The target was an SH3 domain-containing protein from Xanthomonadales, possibly a single domain of it. Its site combined aromatic side chains on strands with loops rich in charged residues and prolines. The binder was a nanobody, numbered sequentially here rather than by an antibody scheme.

Target sequence: MKRAVVIAPHRAPDRPPVRVEPGDSVTLGERDSEWPQFVWTSLATGLGGWMPSVLFDREEGEATATQPCDTRELDADEGDTLLLHHELAGWWWAENMQGTSGWIPTRVLRILEDSQSEET

Starting nanobody: QVKLQESGGGLVQPGESLTLSCAVSVRYLYEFVLGWYRQAPGKQREMVASINYDGDTKYLDSVKGRFTVSRDNTKNTVKLQMNSLKPEDTAIYYCNARIFSMTSRDDYWGQGTQVTVSS

The predicted pose of the binder on its target:
């Protein structure tokens, strides 16, 4: 698990996040060549979000989620310390000191390289 | 609510220079991929230059070496330095800003500024 310092503010957009669970049916839509690892993912509810395409059993059309994904983003201010859980497509799933988690783009982070290699 | 305002267009002679500037009305410009597009009469709009988050740039082949795009995230501006202008550079030039998040992707455009290079 890595730690980071936020070097520029991040604010989640004023749009509802969406969540999928393994086994959920979705409709996969457009891609964008600037952000090629993501696909527009629509739920039966009419809500949608950009999700990593590797999470689904197909590359387009009607698909089934094979892993969970939540599109929630994490608000952060410059100087905040975050725990970084895992990285995907230029974003980190991170946790603040209040225990709130969400996605934050790597470009607003300075990652602190804690050494675990010498632990044993 | 995102507004882009271009300036710096005008009429010039071949071989002269112009600097286009775009004021981008956003809180954090570093969230955007920025660019300049142009459209000449009777032609499709084409990308002229783009600049991403880390300052990497891309250019239309016909302007490479003559045009330079830059960004200033503290002043919320993107600029296009146009050197050695040619009559074929005559067009309306548009500023563009693109933003991506897990819940949205949005493109924003300015109204354009005319650049005319006389013969």
């Amino acid at each position: 698990m890595k730690r980071a310092v936020v070097i520029a503010p991040h604010r989640a957009p004023d749009r509802p996040p969406v969540r999928v669970e393994p086994g959920d049916s979705v409709t996969l839509g457009e891609r964008d060549s600037e952000w090629p690892q993501f696909v527009w993912t629509s739920l039966a509810t009419g809500l949608g979000g950009w999700m990593p395409s590797v999470l689904f059993d197909r590359e387009e059309g009607e698909a089934t989620a094979t892993q969970p994904c939540d599109t929630r983003e994490l608000d952060a201010d410059e100087g905040d310390t975050l725990l970084l859980h895992h990285e995907l497509a230029g974003w980190w799933w991170a946790e603040n000191m209040q225990g709130t988690s969400g996605w934050i783009p790597t470009r607003v982070l300075r990652i602190l390289e804690d050494s675990q290699s010498e632990e044993t | 609510q995102v507004k882009l305002q271009e300036s710096g267009g005008g009429l010039v002679q071949p071989g002269e220079s112009l600097t286009l500037s775009c004021a981008v009305s956003v809180r954090y410009l570093y969230e955007f991929v920025l660019g300049w597009y142009r459209q000449a009469p009777g032609k499709q709009r084409e990308m002229v230059a783009s600049i991403n988050y880390d300052g990497d740039t891309k250019y239309l082949d016909s302007v490479k070496g003559r045009f330079t795009v830059s960004r200033d995230n503290t002043k919320n501006t993107v600029k296009l330095q146009m050197n050695s202008l040619k009559p074929e550079d005559t067009a309306i030039y548009y500023c563009n800003a693109r933003i991506f998040s897990m819940t949205s992707r949005d493109d924003y455009w300015g109204q354009g500024t005319q650049v005319t290079v006389s013969s």

All structures and binding outcomes described here were predicted by computer, not measured. Each trial mutated the best binder so far, the incumbent. At the start, the binder's CDR3 lay across target Trp35, Phe38, Trp50, Trp91 and Trp103, with CDR1 by target Pro9 and CDR2 by target Arg107.

Trial 1 combined Y53P, I99V, F100Y and S104E, and was predicted to reduce affinity sharply. In CDR2, Tyr53 had hydrogen-bonded to target Trp35, which proline cannot do. In CDR3, Ile99 had grazed that tryptophan, Phe100 had packed against the target's aromatics, and Ser104 against target Arg15. The variant had no reliable pose, so its new contacts were unknown.

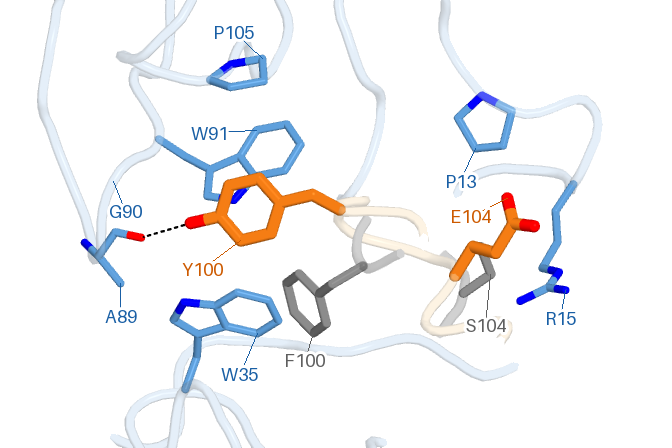
F100Y and S104E with target Arg15, Trp35 and Trp91, showing old side chains in gray, new ones in orange and target residues in blue. Throughout, dashed lines are the polar contacts of just the one model drawn; the description keeps to bonds found in a majority of the models.

Trial 2 made M102R and T103S, and the modelled variant may well bind more tightly than the incumbent. Arg102 kept methionine's packing against target Phe38, Thr71, Glu73, Trp91 and Trp103, and its backbone hydrogen bonds to target Trp50 and Glu73. Arginine's long chain can lie against rings, and its charge may have suited the nearby glutamate. Ser103 settled against target Arg15, which threonine had only brushed, while binder Phe100 reached target Trp91. Both mutations were carried forward, sharing the credit.

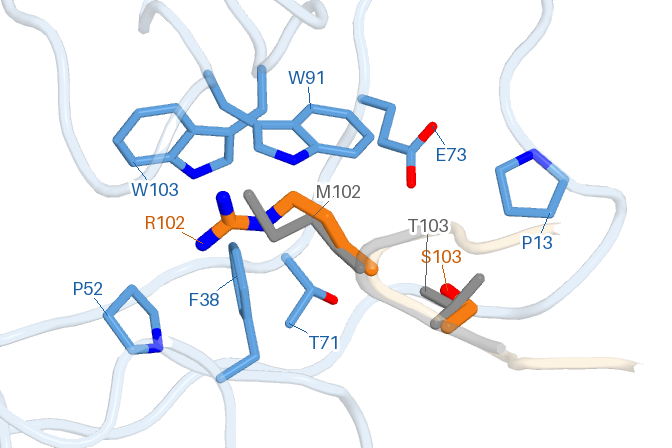
M102R and T103S with target Phe38, Thr71, Glu73, Trp91 and Trp103.

Trial 3, with S50E, Y53N, F100G and R102Y, probably bound far worse than the incumbent, according to the prediction. No dependable complex emerged. Glutamate at binder position 50 risked repelling target Glu34, asparagine and glycine removed two contacting rings, and a rigid tyrosine may have fitted poorly where the flexible Arg102 had lain.

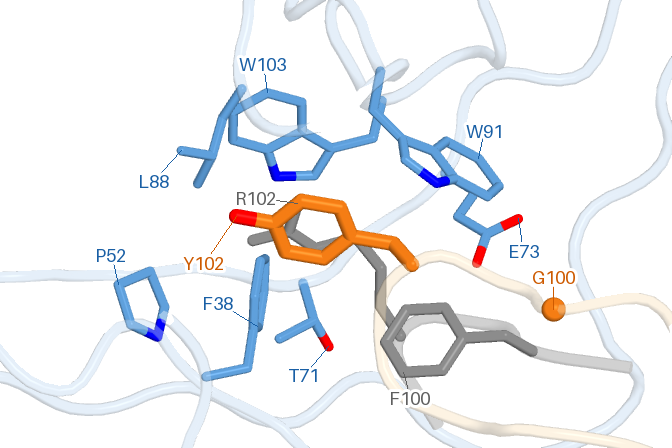
R102Y and F100G with target Phe38, Glu73, Trp91 and Trp103.

Trial 4 paired S50P with S104R, a strongly affinity-reducing change in the model. Both serines had been at the fringe of the interface, and the variant could not be placed with confidence. Proline may have distorted the binder's strand at the base of CDR2, while arginine brought a positive charge toward target Arg15.

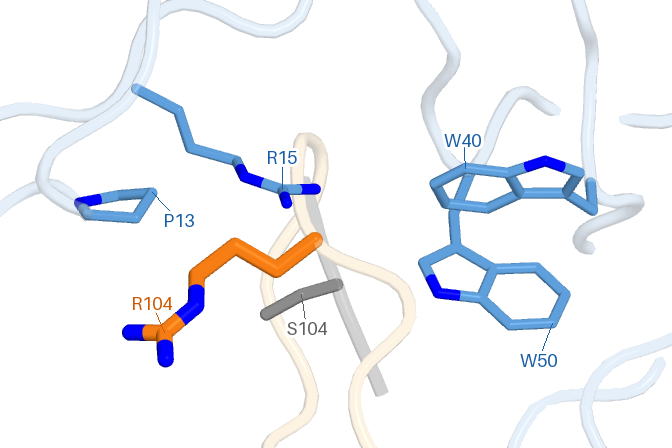
S104R with target Pro13, Arg15, Trp40 and Trp50.

Trial 5 introduced R98S and S101I, and the prediction suggested much looser binding. Serine could not reproduce Arg98's salt bridge to target Asp32 or its packing on target Trp35. Branched isoleucine may also have crowded target Pro13, against which Ser101 had rested, though there was no trustworthy pose to check.

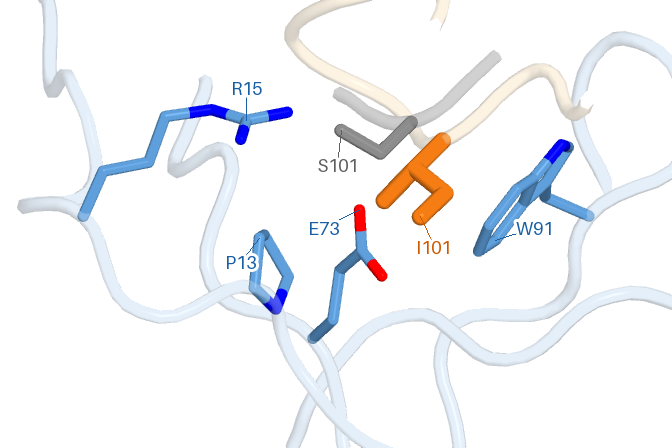
S101I with target Pro13, Arg15, Glu73 and Trp91.

Trial 6 made V33D, D56S, F100R and R102M, and was expected to bind far worse than the incumbent. In CDR1, Val33 had packed on target Glu34 and Trp35, whereas binder Asp56 had no lasting contact. The variant placed charges at two hydrophobic contacts and removed the charge at binder position 102. With its pose unresolved, no single mutation could be blamed.

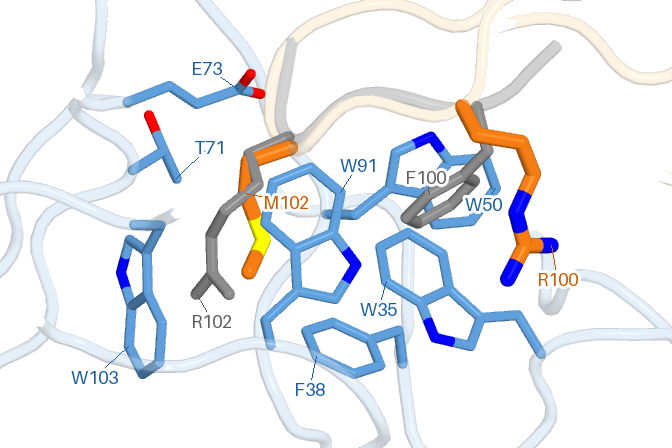
R102M and F100R with target Trp35, Phe38, Trp50 and Glu73.

Trial 7 combined Y53A, R98K, F100M and R105A, for a large predicted loss of affinity. Binder Arg105 had formed salt bridges with target Glu30 and Asp32 while lying against target Trp35 and Trp50. Alanine could serve neither role, a plausible cost, but the other mutations also altered contacts with target Trp35, and no convincing pose was found.

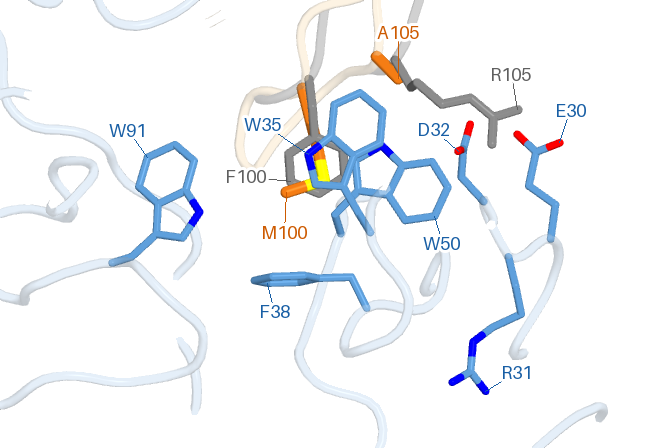
F100M and R105A with target Glu30, Asp32, Trp35 and Trp50.

Trial 8 brought together E31F, F100Y, R102K and R105Q, and the modelled variant may well bind much less tightly. Its placement was uncertain. Binder Glu31 had only skimmed target Arg107, so the CDR3 changes were likelier suspects: glutamine lacks the charge for Arg105's salt bridges, and lysine lacks the flat guanidinium group that Arg102 could present to aromatic rings.

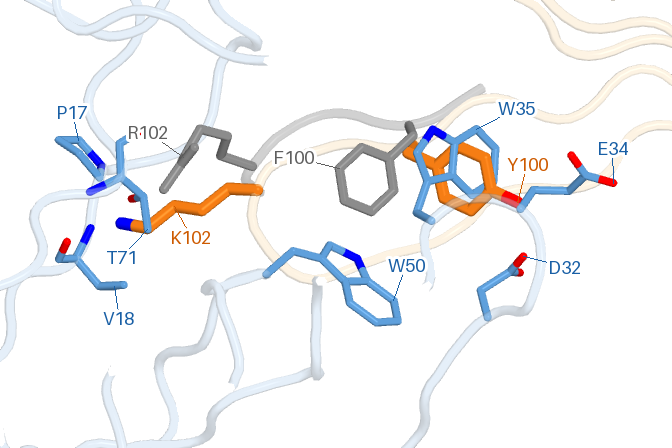
R102K and F100Y, overlaid on the earlier design's pose, with target Glu34, Trp35, Trp50 and Thr71.

Trial 9, with Y53F and R102M, probably bound worse than the incumbent in the model. Phe53 packed on target Trp35 and Arg107 but lost tyrosine's hydrogen bond. Met102 made the same contacts as arginine. Elsewhere, binder Phe100 lost touch with target Trp91, and the backbone of binder Ser103 gained a hydrogen bond to target Arg15. The result fitted a preference for arginine at position 102, although the missing hydroxyl could also account for it.

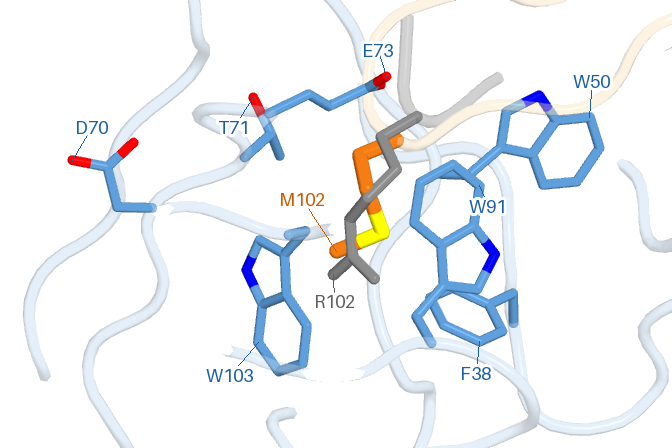
R102M with target Phe38, Trp50, Glu73, Trp91 and Trp103.

Trial 10 made S50R, F100G, S101R and S103R, which were computed to lower affinity steeply. Three small serines became arginines, two of them where CDR3 had met target Pro13 and Arg15, and glycine removed Phe100's packing. Crowding and charge repulsion were possible causes, but the model offered no firm arrangement.

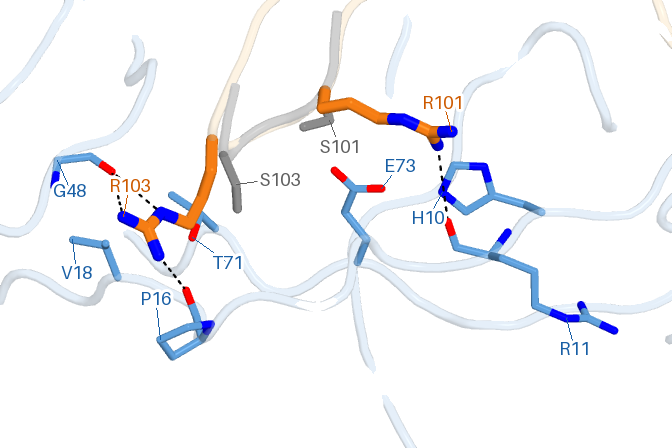
S103R and S101R with target Arg11, Pro16, Thr71 and Glu73.

Trial 11 introduced F100R, S101D and R102K, and the prediction pointed to much weaker binding. These mutations replaced three consecutive CDR3 residues that had packed on the target's aromatics and Pro13. Aspartate may have been unwelcome near target Glu73, and lysine may have been a poor substitute for arginine. Without a credible pose, the effects could not be separated.

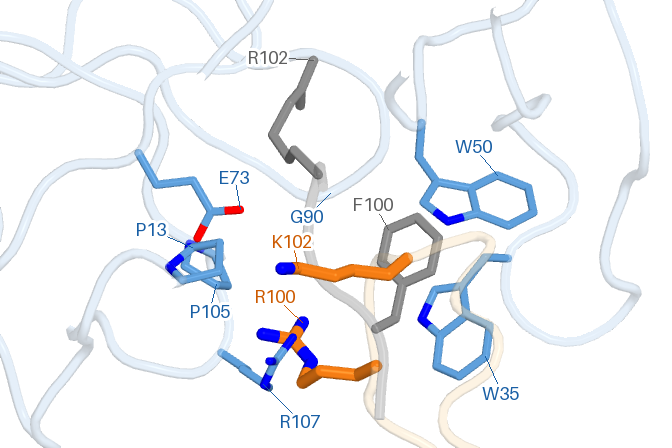
R102K and F100R, overlaid on the earlier design's pose, with target Pro13, Trp35, Trp50 and Glu73.

Trial 12 paired V33Y with S104R, and was expected to bind far worse than the incumbent. Tyr33 gained a hydrogen bond to target Glu34 but gave up valine's contact with target Trp35, and binder Phe100 left target Trp91. Arg104 packed on target Pro13 and Arg15, bringing two positive charges close together. That repulsion may have outweighed the added contacts.

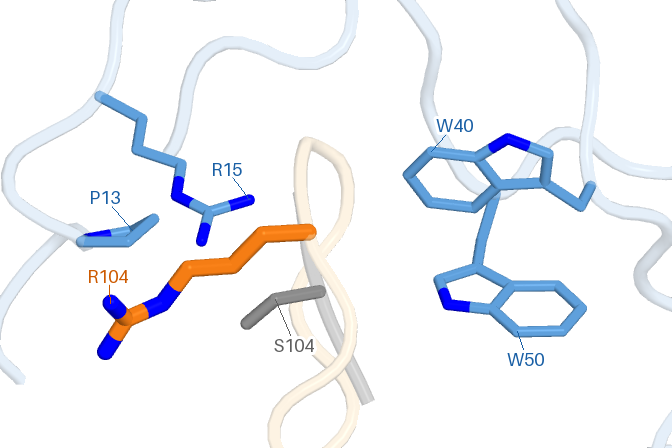
S104R with target Pro13, Arg15, Trp40 and Trp50.

Trial 13 combined Y30W, F100Y and S103M, a markedly affinity-reducing change by prediction. In CDR1, Tyr30 had packed on target Ala8 and Pro9 and hydrogen-bonded to the proline's backbone, while binder Ser103 had sat against target Arg15. All three replacements were larger, so crowding was conceivable, but the pose was too doubtful to tell.

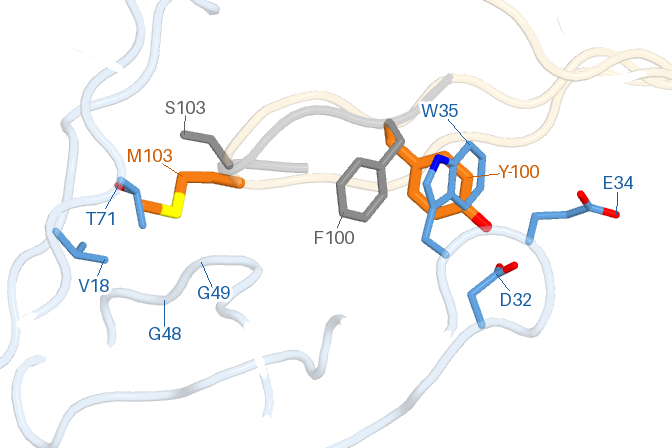
S103M and F100Y, overlaid on the earlier design's pose, with target Glu34, Trp35, Gly48 and Thr71.

Trial 14 made Y53W and I99G, and the modelled variant may well bind far less tightly. No well-defined complex resulted. Tryptophan added bulk where Tyr53 had met target Trp35 and Arg107. Ile99 had hardly contacted the target, so any harm from glycine more likely came through loosening CDR3.

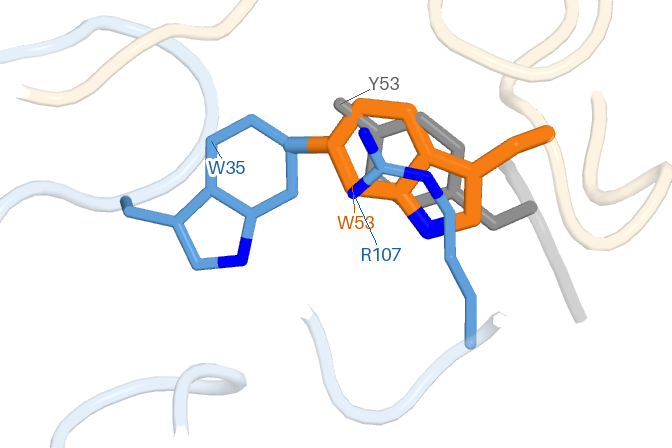
Y53W with target Trp35 and Arg107.

Trial 15, with F100G and S104N, was predicted to bind much worse than the incumbent. Glycine offered nothing to replace Phe100's packing on target Trp35, Phe38, Trp50 and Trp91, and asparagine enlarged a residue near target Arg15. The pose was unreliable, as in both earlier trials with Gly100, suggesting that this position needed a substantial side chain.

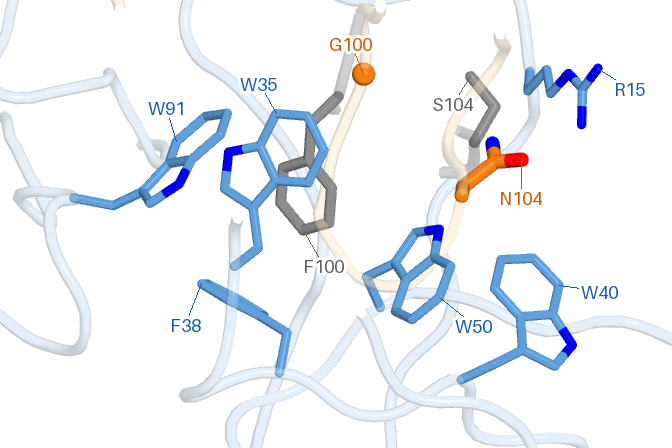
S104N and F100G, overlaid on the earlier design's pose, with target Arg15, Trp35, Phe38 and Trp50.

Trial 16 paired Y53H with R98N, and computed affinity fell substantially. Both original residues had contacted target Trp35, and short, neutral asparagine could not maintain Arg98's salt bridge with target Asp32. Losing that charge pair was a reasonable explanation, though the variant's position remained undetermined.

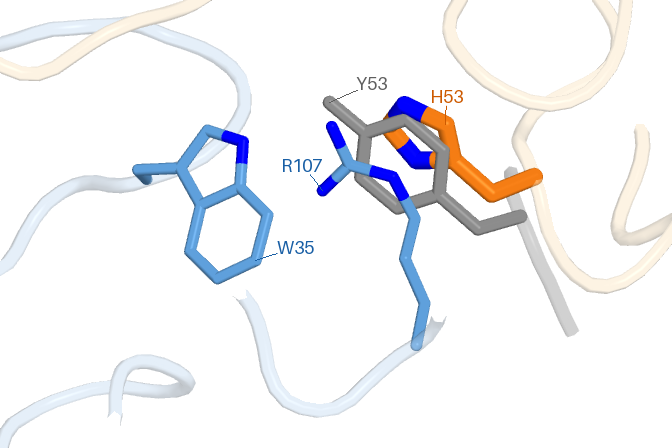
Y53H with target Trp35 and Arg107.

Trial 17 introduced Y30D, R98I and F100M, and the model suggested far looser binding, without settling on a pose. Aspartate removed the ring beside target Pro9, methionine replaced another at the aromatic patch, and isoleucine again removed a positive charge facing target Asp32.

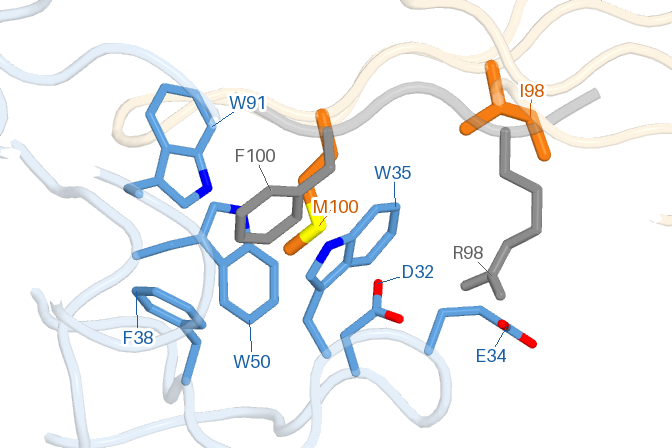
F100M and R98I with target Asp32, Trp35, Phe38 and Trp50.

Trial 18 made E31Q, V33D and F100R, and probably bound better than the incumbent, going by the prediction. Gln31 formed a new hydrogen bond to the backbone of target Arg11. Asp33 only grazed target Glu34, and Arg100 kept just Trp35 of phenylalanine's target partners, though its charge may have suited the acidic loop there. Binder Arg102 gained packing on target Trp35 and binder Ser103 a hydrogen bond to target Thr71, while binder Arg27 came close to the like-charged target Arg11. All three mutations were kept. V33D and F100R had also appeared in trial 6, so their effect seemed to depend on the accompanying residues.

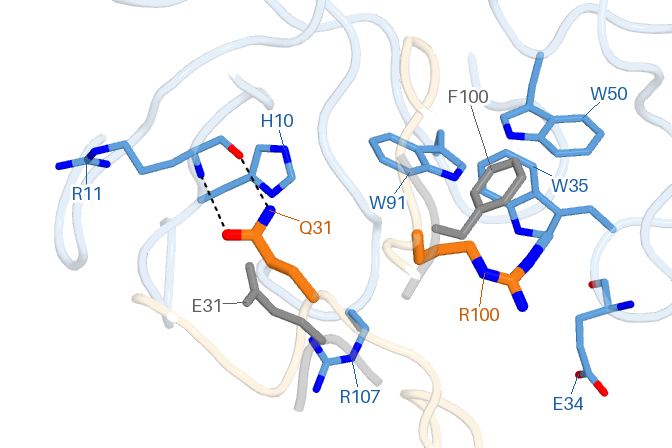
F100R and E31Q with target Arg11, Glu34, Trp35 and Trp50.

Trial 19 combined Y30E, Y53T, D54L and D107Q, a change predicted to enhance affinity. Glu30 lost tyrosine's contacts with target Ala8, Pro9 and Val108 but kept a hydrogen bond from its own backbone to target Arg107. Thr53 largely withdrew from that arginine, Leu54 traded a salt bridge to it for packing, and binder position 107 still had no steady contact. The contacts did not explain the gain, but neither tyrosine was indispensable in this background. All four mutations were retained.

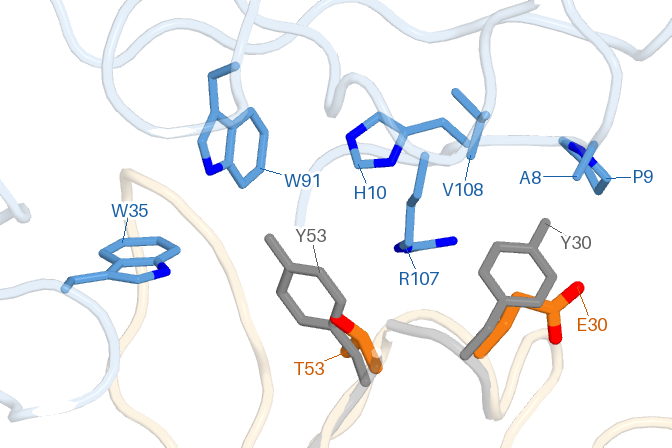
Y30E and Y53T with target Ala8, Pro9, Trp35 and Arg107.

This design was the best overall, with a confidently modelled interface and far better predicted binding than the start. It carried Y30E, E31Q, V33D, Y53T, D54L, F100R, M102R, T103S and D107Q.

Final nanobody: QVKLQESGGGLVQPGESLTLSCAVSVRYLEQFDLGWYRQAPGKQREMVASINTLGDTKYLDSVKGRFTVSRDNTKNTVKLQMNSLKPEDTAIYYCNARIRSRSSRDQYWGQGTQVTVSS

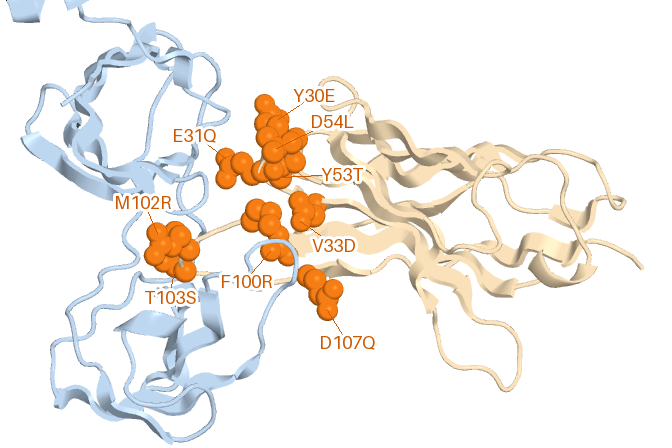
The whole final complex, with the target pale blue, the binder pale orange and side chains that differ from the start as orange spheres.

The predictions favored a CDR3 whose arginines could both pack on the target's rings and complement its acids. Binder Arg102 lay among target Phe38, Trp91 and Trp103, with its backbone bonded to target Trp50 and Glu73. Binder Arg100 paired with target Asp32 and packed on Trp35, binder Arg105 paired with target Glu30 and packed on Trp40 and Trp50, and binder Asp106 paired with target Arg15. Small serines suited binder positions 101, 103 and 104, near target Pro13, Thr71 and Arg15. Around this core, binder Gln31 bonded to target Arg11's backbone, binder Asn52 and Lys58 engaged target Glu34, and binder Leu54 packed on target Arg107.

The predictions argued against glycine at binder position 100, bulk at those serines, positive charge beside target Arg15, and replacing binder Arg102 or Arg105. Every variant lacking binder Arg98 also fared poorly, although it made no clear contact in the final complex. Because no mutation was tried alone, these preferences remained inferences from combinations.